A tryptophan on a loop of the target, flanked by charged residues and lying just past the end of a helix, is the most distinctive feature of this binding site. The target is 2,4-dihydroxyhept-2-ene-1,7-dioic acid aldolase from Alphaproteobacteria, possibly just one domain of it, and the binder is a three-helix miniprotein of 63 residues. All structures and binding effects described here were computed, with none measured in the laboratory.

Target sequence: MTMKASVQTDHASKYLQQLCKHFAHKVSVQYTPEKGDVDFGFGNCLMTADEKTLSFVCHADDRPRLGKIEGIISIHLEKFAWREDLELKWNYS

Starting binder sequence: MSEEIEAIRRLLREAKRLFRRISPGDRPEIERYFNALANTPFDLREIKRILRRMIRYLEERLQ

In silico complex, binder last:
């Protein structure tokens, strides 16, 4: 099962790296300034950043596990980006 | 669980809203709270506790 979100920000790479650096304390993460791959074990989150857009594609086996990833990513991005009014809106497929 | 996450996201939005009303002289101390929140492990109870303290502090500063 897959869910996606994106936000417009001039600081996309900064937030991607903050998220990936934060999660690397607890889980397996590989990242560059433009791409992140966070493996939570129960699912994953792929991140991309360009000059204007930060995007997320997340996968898990079921809706409860996707909901966990949604909460983790949303809270952390929104608290890292506390100077901005960023709010993630997730689309499930 | 989903309700608790949404409650925390609502508290975050409120803290940000109040912060924008704070005078520039008070902002450095509030920024320390936001930085502490950013460094908090993913623990919903702890994140919520910090946010409630931040909002109380911000409301006191805006009187």
């Amino acid at each position: 099962m897959t869910m996606k979100a994106s936000v417009q920000t001039d600081h996309a790479s900064k937030y991607l790296q903050q998220l990936c650096k934060h999660f690397a304390h607890k889980v397996s993460v590989q990242y560059t300034p433009e791409k992140g791959d966070v493996d939570f074990g129960f699912g994953n989150c792929l991140m991309t950043a360009d000059e204007k857009t930060l995007s997320f594609v997340c996968h898990a086996d079921d809706r409860p596990r996707l909901g966990k990833i949604e909460g983790i990513i949303s809270i952390h991005l929104e608290k890292f980006a506390w100077r901005e009014d960023l709010e993630l809106k997730w689309n499930y497929s | 669980m989903s309700e608790e996450i949404e409650a925390i996201r609502r508290l975050l939005r409120e803290a940000k809203r109040l912060f924008r009303r704070i005078s520039p002289g008070d902002r450095p101390e509030i920024e320390r709270y936001f930085n502490a929140l950013a460094n908090t492990p993913f623990d919903l109870r702890e994140i919520k506790r910090i946010l409630r303290r931040m909002i109380r502090y911000l409301e006191e500063r805006l009187q």

That tryptophan is target W82, and at the start binder K16, F19, E31 and F34 lay against it. The binder's first helix ran along the target helix bearing G71, S74, I75 and E78, while its second helix and the following loop reached target K79 and H76. Each design was made from the template, meaning the best design up to that point, and was compared with it.

The first design combined R20W, L37R and F42L, and the modelled interface deteriorated. It could not be placed on the target with confidence, leaving only the old contacts to reason from. Binder R20 had formed a salt bridge with target D85, L37 had rested on target K79, and F42 had covered target G71, I72 and H76. Losing a charge pair, putting arginine beside a lysine and shrinking an aromatic side chain could each have hurt.

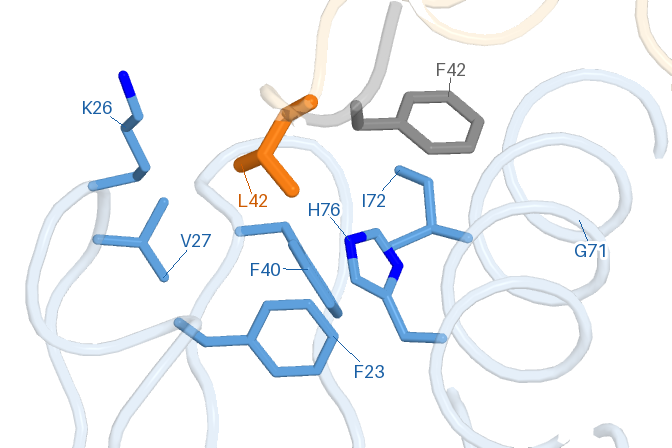
F42L near target G71, I72 and H76, with the old side chain in gray, the new one in orange and target residues in blue. Dashes in these pictures mark polar contacts in a single prediction; the description keeps to bonds found in a majority of the models.

With I5V and R9L, both in the first helix, the modelled interface improved. Valine kept the contacts with target G71 and I75. Leucine gave up the arginine's salt bridge to target E78 and its hydrogen bond to the backbone of target L88, but lay against target S74, I75 and E78, while binder R13 took over the salt bridge. Nonpolar packing may thus have been added without leaving the glutamate unpaired. This design became the template.

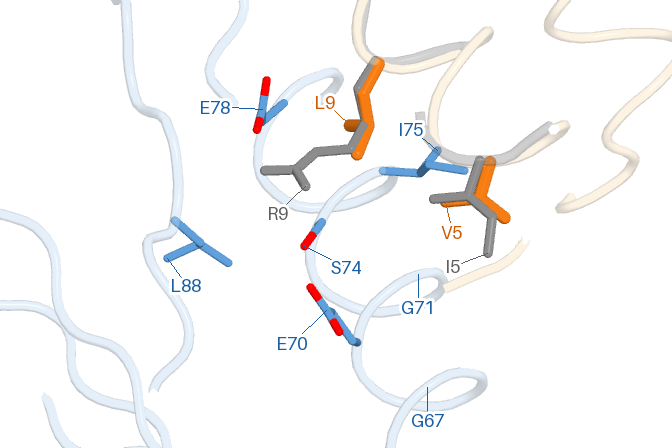
R9L and I5V beside target G71, S74, I75 and E78.

I8V and R61Q came next, and the modelled interface improved. Binder position 8 touched target I75 before and after, and position 61, in the third helix, had no lasting contact either way. New hydrogen bonds ran from binder K16 to the backbone of target A81, and from binder R20 to that of target W82 and R83. Perhaps the helix settled differently, though neither edit can be singled out. Both were carried forward.

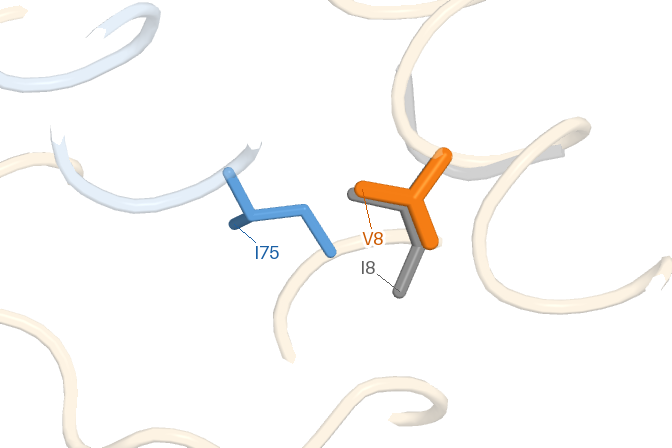
I8V next to target I75.

E29Q, N39D and P41M together made the modelled interface deteriorate. Binder position 29 stayed clear of the target, and position 39 lost a faint touch on target K79. The loop methionine reached target H22 and K26, which proline had not, but binder N35 lost its hydrogen bond to target W82 and F42 left target I75. Those losses may have outweighed the gain.

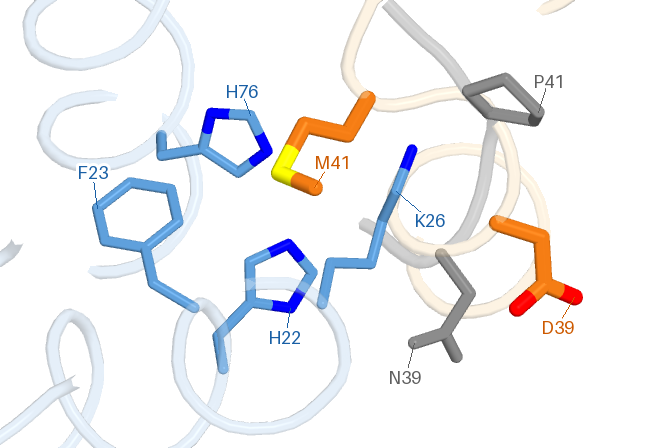
P41M and N39D near target H22, F23 and K26, with the old binder laid onto the new pose.

The modelled interface deteriorated under E31W, N39E and F42M. Binder E31 had leaned on target W82, whereas tryptophan found no stable partner, and neither did glutamate at 39. Methionine at 42 held target I72 and I75 but lost H76, suggesting that a flexible chain covered this surface less well than a flat ring. Binder R20 and N35 also lost hydrogen bonds to the W82 loop.

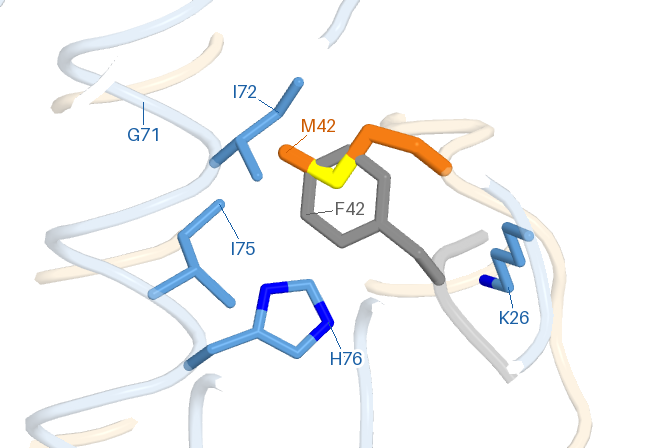
F42M among target I72, I75 and H76.

When A38G was paired with P41M, the modelled interface deteriorated. Binder A38 had touched target F80 and made a backbone hydrogen bond to target K79, while glycine only brushed target H22 and K79. Methionine lay on target H22, F23 and K26, but binder E31 and N35 lost hold of target W82. In this template, the new loop contacts apparently did not make up for a looser second helix.

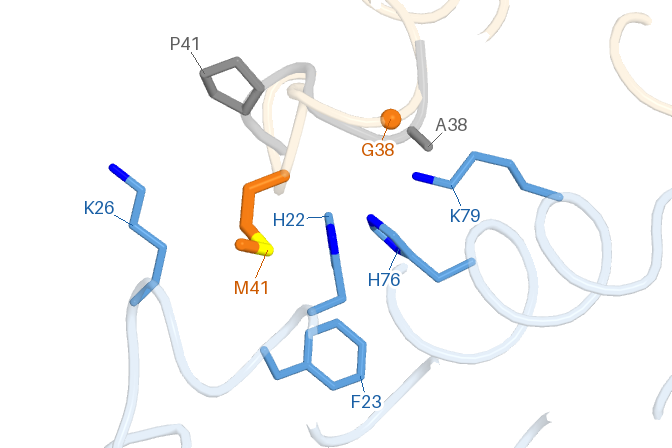
P41M and A38G near target H22, F23, K26 and K79, with the old binder laid onto the new pose.

R20V, F34V and F42Q brought a large deterioration in the modelled interface. Valine at binder position 20 could replace neither the salt bridge to target D85 nor the hydrogen bonds to the loop backbone. V34 still touched target W82, as binder L12, A15 and M54 now did, but the polar Q42 kept only target H76, abandoning I72 and I75. Weakening both ends of the interface at once probably explains the size of the loss.

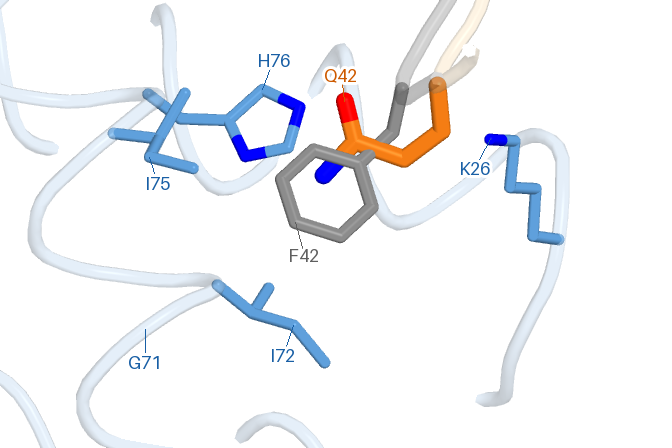
F42Q beside target I72, I75 and H76.

The design carrying L9Q, E31R and L37K saw its modelled interface deteriorate sharply. Glutamine at binder position 9 traded packing on target S74 and I75 for a hydrogen bond to target E78. R31 put a positive charge near target R83, and K37 lost the backbone hydrogen bond to target K79. Binder R13 also parted from target E87. Reduced nonpolar cover and charge repulsion were both plausible causes.

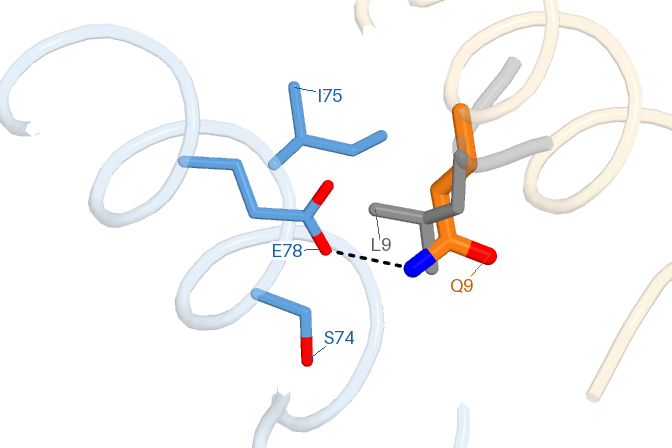
L9Q near target S74, I75 and E78.

After F19A and L37V, the modelled interface deteriorated. Valine preserved the backbone hydrogen bond to target K79 and also rested against that residue. Alanine, however, no longer reached target W82, and binder R20 and N35 lost their hydrogen bonds to it. The missing phenyl ring was the likelier cause, since it had offered the tryptophan a broad nonpolar partner.

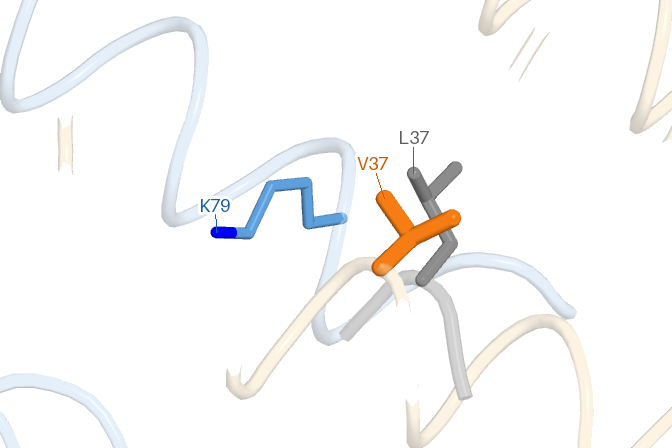
L37V beside target K79.

Introducing K16Y and F42W caused the modelled interface to deteriorate severely, and no reliable pose emerged. Binder K16 had lain along target W82 while donating hydrogen bonds to the backbone of target E78, A81 and E84, an arrangement tyrosine would struggle to copy. Tryptophan may also have been too bulky where F42 had met target I72, I75 and H76.

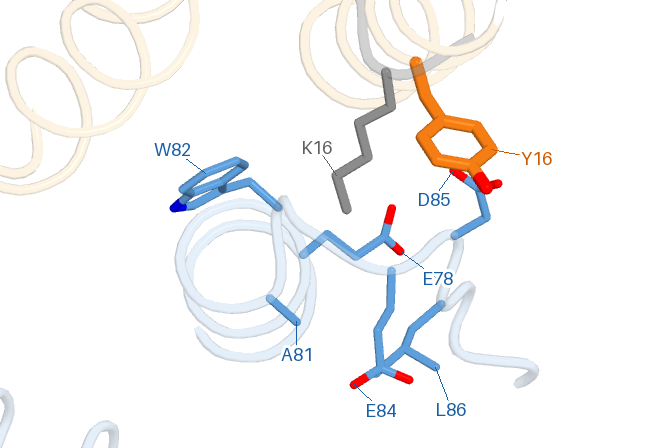
K16Y among target E78, A81, W82 and E84, with the variant laid onto the earlier design's pose.

V5F, F34Y and A38G left the modelled interface essentially unchanged. Phenylalanine extended binder position 5 to target K68 and I72, and tyrosine kept target W82 while hydrogen bonding to the backbone of target K79. Against this, glycine lost the alanine's hold on target K79 and F80, and binder R20 lost its hydrogen bonds to the loop backbone. Gains and losses may have cancelled, and the template stayed as it was.

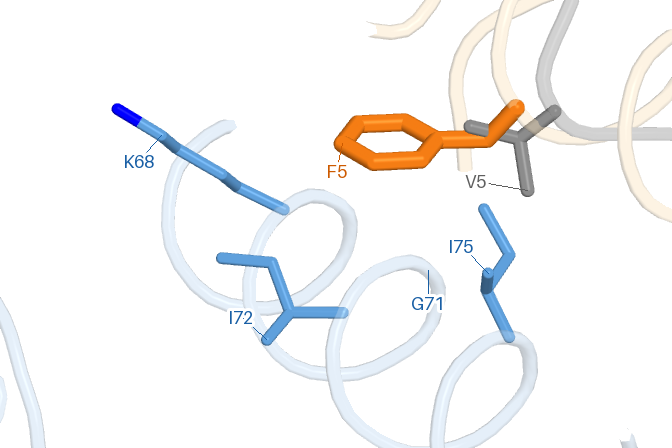
V5F against target K68, G71, I72 and I75.

A38H, N39D and L44F yielded an improved modelled interface. Binder L44, in the third helix, had only grazed target I75, but phenylalanine spread across target K68, G71, I72 and I75. Glycine has no side chain, so G71 plausibly left room for a ring. H38 hydrogen bonded to target H22, and D39 made no lasting contact. The pose shifted too, bringing binder F42 against target F23 and K26. All three edits entered the template, their separate shares unknown.

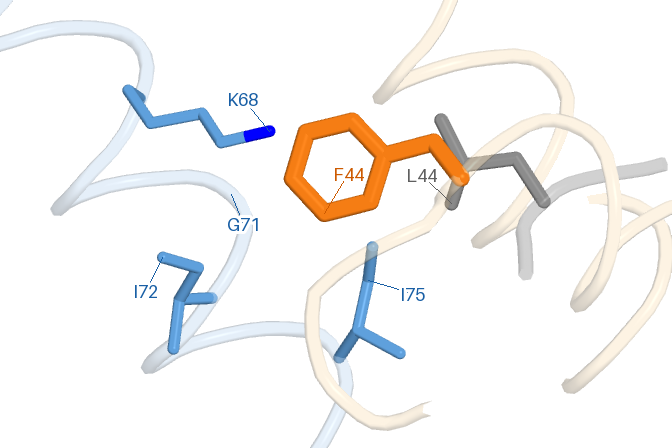
L44F over target K68, G71, I72 and I75.

With L12Y and R13P, the modelled interface deteriorated greatly, and the pose became uncertain. Binder L12 had sat among target I75, E78, K79 and W82, where tyrosine may not have fitted. Proline removed the side chain that had paired with target E78 and touched E87 and, lacking a backbone amide hydrogen, probably distorted the first helix as well.

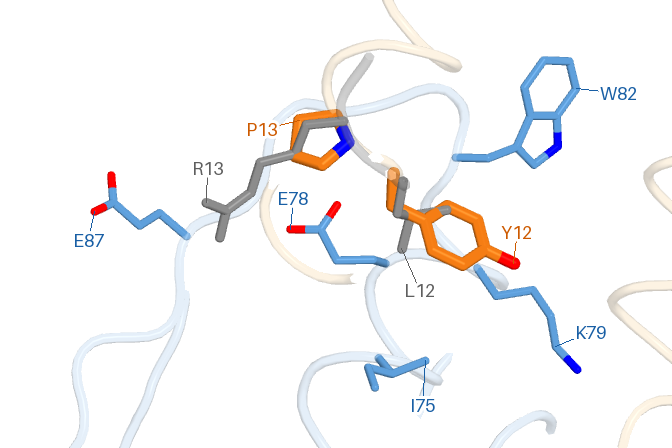
L12Y and R13P near target I75, E78, K79, W82 and E87.

A steep deterioration of the modelled interface followed L37V, H38G and F42G. Valine still lay on target K79, but G38 lost the hydrogen bond to target H22. In the shifted pose, binder F42 had filled a pocket lined by target F23, K26, V27, F40 and I72, and glycine kept none of those contacts. The emptied pocket was the most likely cause.

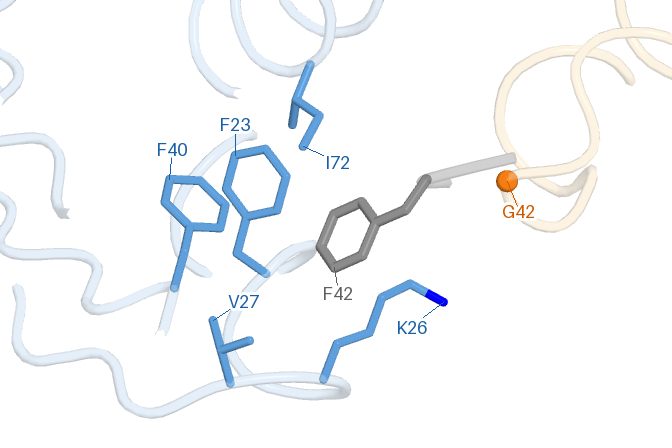
F42G amid target F23, K26, V27, F40 and I72.

V8Y, R13K and R20D were tried together, and the modelled interface deteriorated markedly. With no trustworthy pose, the reasons remained conjecture. Tyrosine may have crowded target I75, where binder V8 had rested, and aspartate put a negative charge where R20 had paired with target D85. R13K at least preserved the charge facing target E78.

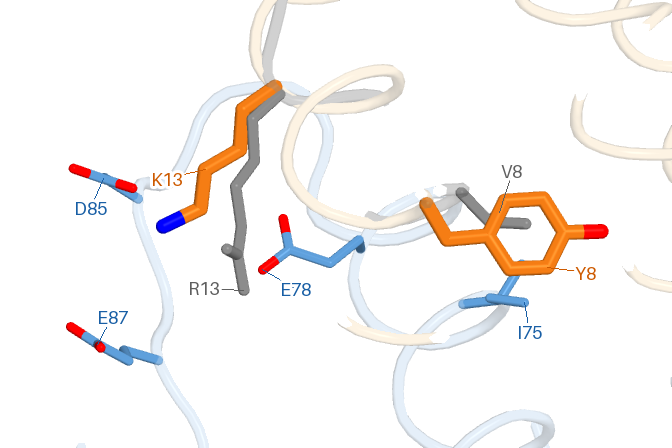
R13K and V8Y near target I75, E78 and E87.

For F19I, H38Y and F42L, the modelled interface deteriorated by a wide margin. Isoleucine still touched target W82, and tyrosine met target F80 while making a backbone hydrogen bond to target H22. Leucine at binder position 42 retained only target F23 and I72, and binder F44 lost target K68. A nonpolar side chain alone seemed insufficient for the pocket, although the other edits may have contributed.

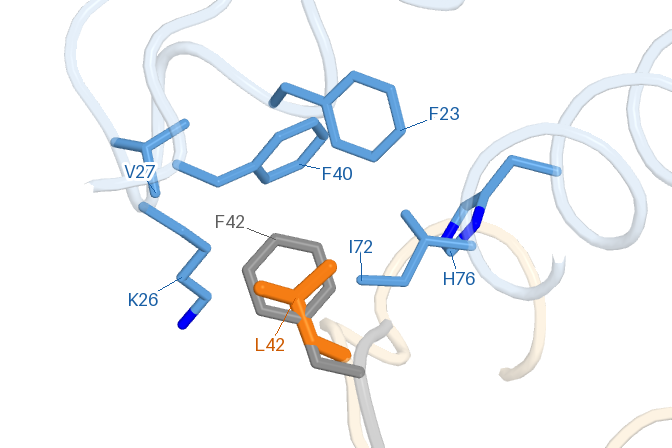
F42L near target F23, K26, V27, F40 and I72.

H38G, P41M and I55V produced a large improvement in the modelled interface. Glycine gave up the histidine's hydrogen bond to target H22, but binder T40 gained a backbone hydrogen bond to that residue. Methionine kept the proline's contacts with target H22, K26 and H76 and added H25, while position 55 stayed away from the target. G38 and M41 had fared poorly together in an earlier template, so the shifted pose may have suited them better, or V55 may have helped indirectly. This design became the template.

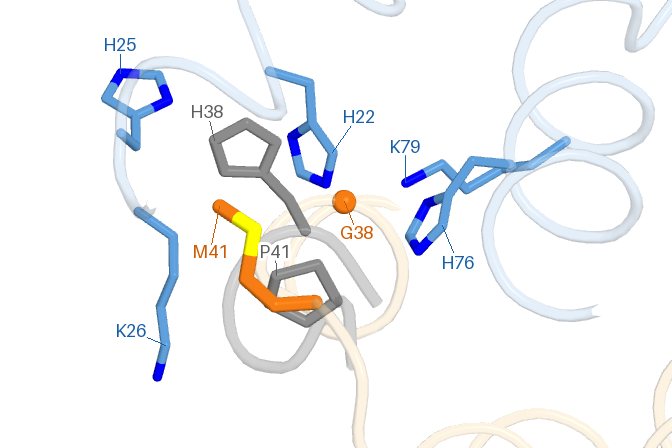
P41M and H38G near target H22, H25, K26, H76 and K79.

The edits E31Q, K48R and Y57W made no appreciable difference to the modelled interface. None of these binder positions held a lasting contact with the target before or after, which fitted the result. They were not carried forward.

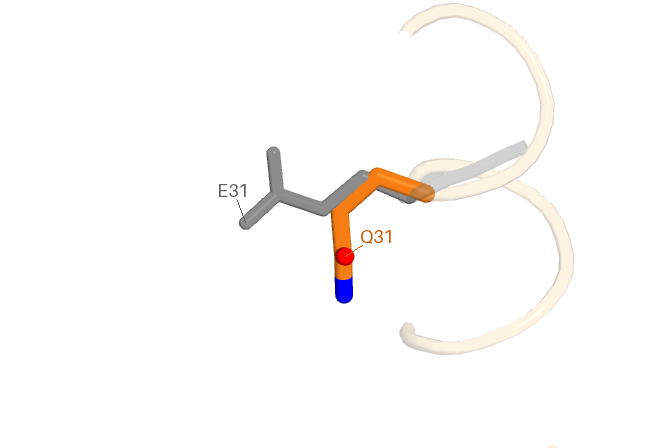
E31Q, with no target residue close enough to be drawn.

Combining F19A with K48R made the modelled interface deteriorate heavily. Alanine still touched target W82, though with far less surface to offer, while binder L12 lost that tryptophan and T40 lost its hydrogen bond to target H22. R48 made no contact and had just appeared in a neutral design, so suspicion fell again on the missing ring at position 19.

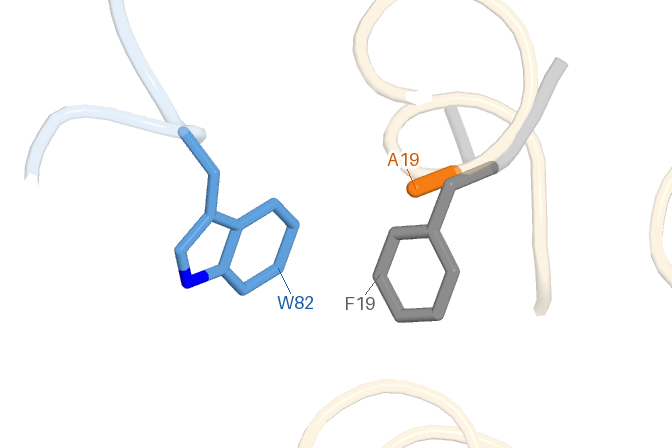
F19A beside target W82.

The best design overall was the one made with H38G, P41M and I55V. Relative to the start it carried I5V, I8V, R9L, A38G, N39D, P41M, L44F, I55V and R61Q, and its modelled interface was much improved and confidently predicted.

Final binder sequence: MSEEVEAVLRLLREAKRLFRRISPGDRPEIERYFNALGDTMFDFREIKRILRRMVRYLEEQLQ

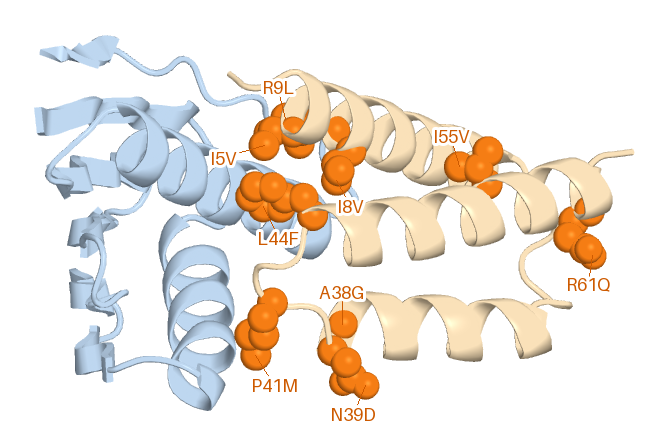
The whole final complex, with the target in pale blue, the binder in pale orange and the side chains that differ from the start as orange spheres.

The predictions favored a binder that covered three neighbouring areas. Around target W82, they favored phenylalanine at binder position 19, supported by L12, F34 and M54, with K16 bonding to the nearby backbone and R13 and R20 pairing with target E78 and D85. Along the target helix from G71 to K79, they favored compact nonpolar side chains at binder positions 5, 8, 9 and 37, and phenylalanine at 44. Near target H22 and F23, they favored phenylalanine in the pocket at binder position 42 and, in the shifted pose only, methionine at 41 together with glycine at 38.

Because edits always came in groups, the cautions are inferences. The predictions argued against replacing binder F19 or F42, removing the positive charge at 16 or 20, adding one at 31 or 37 near target R83 and K79, placing tyrosine at 8 or 12, and putting proline in the first helix.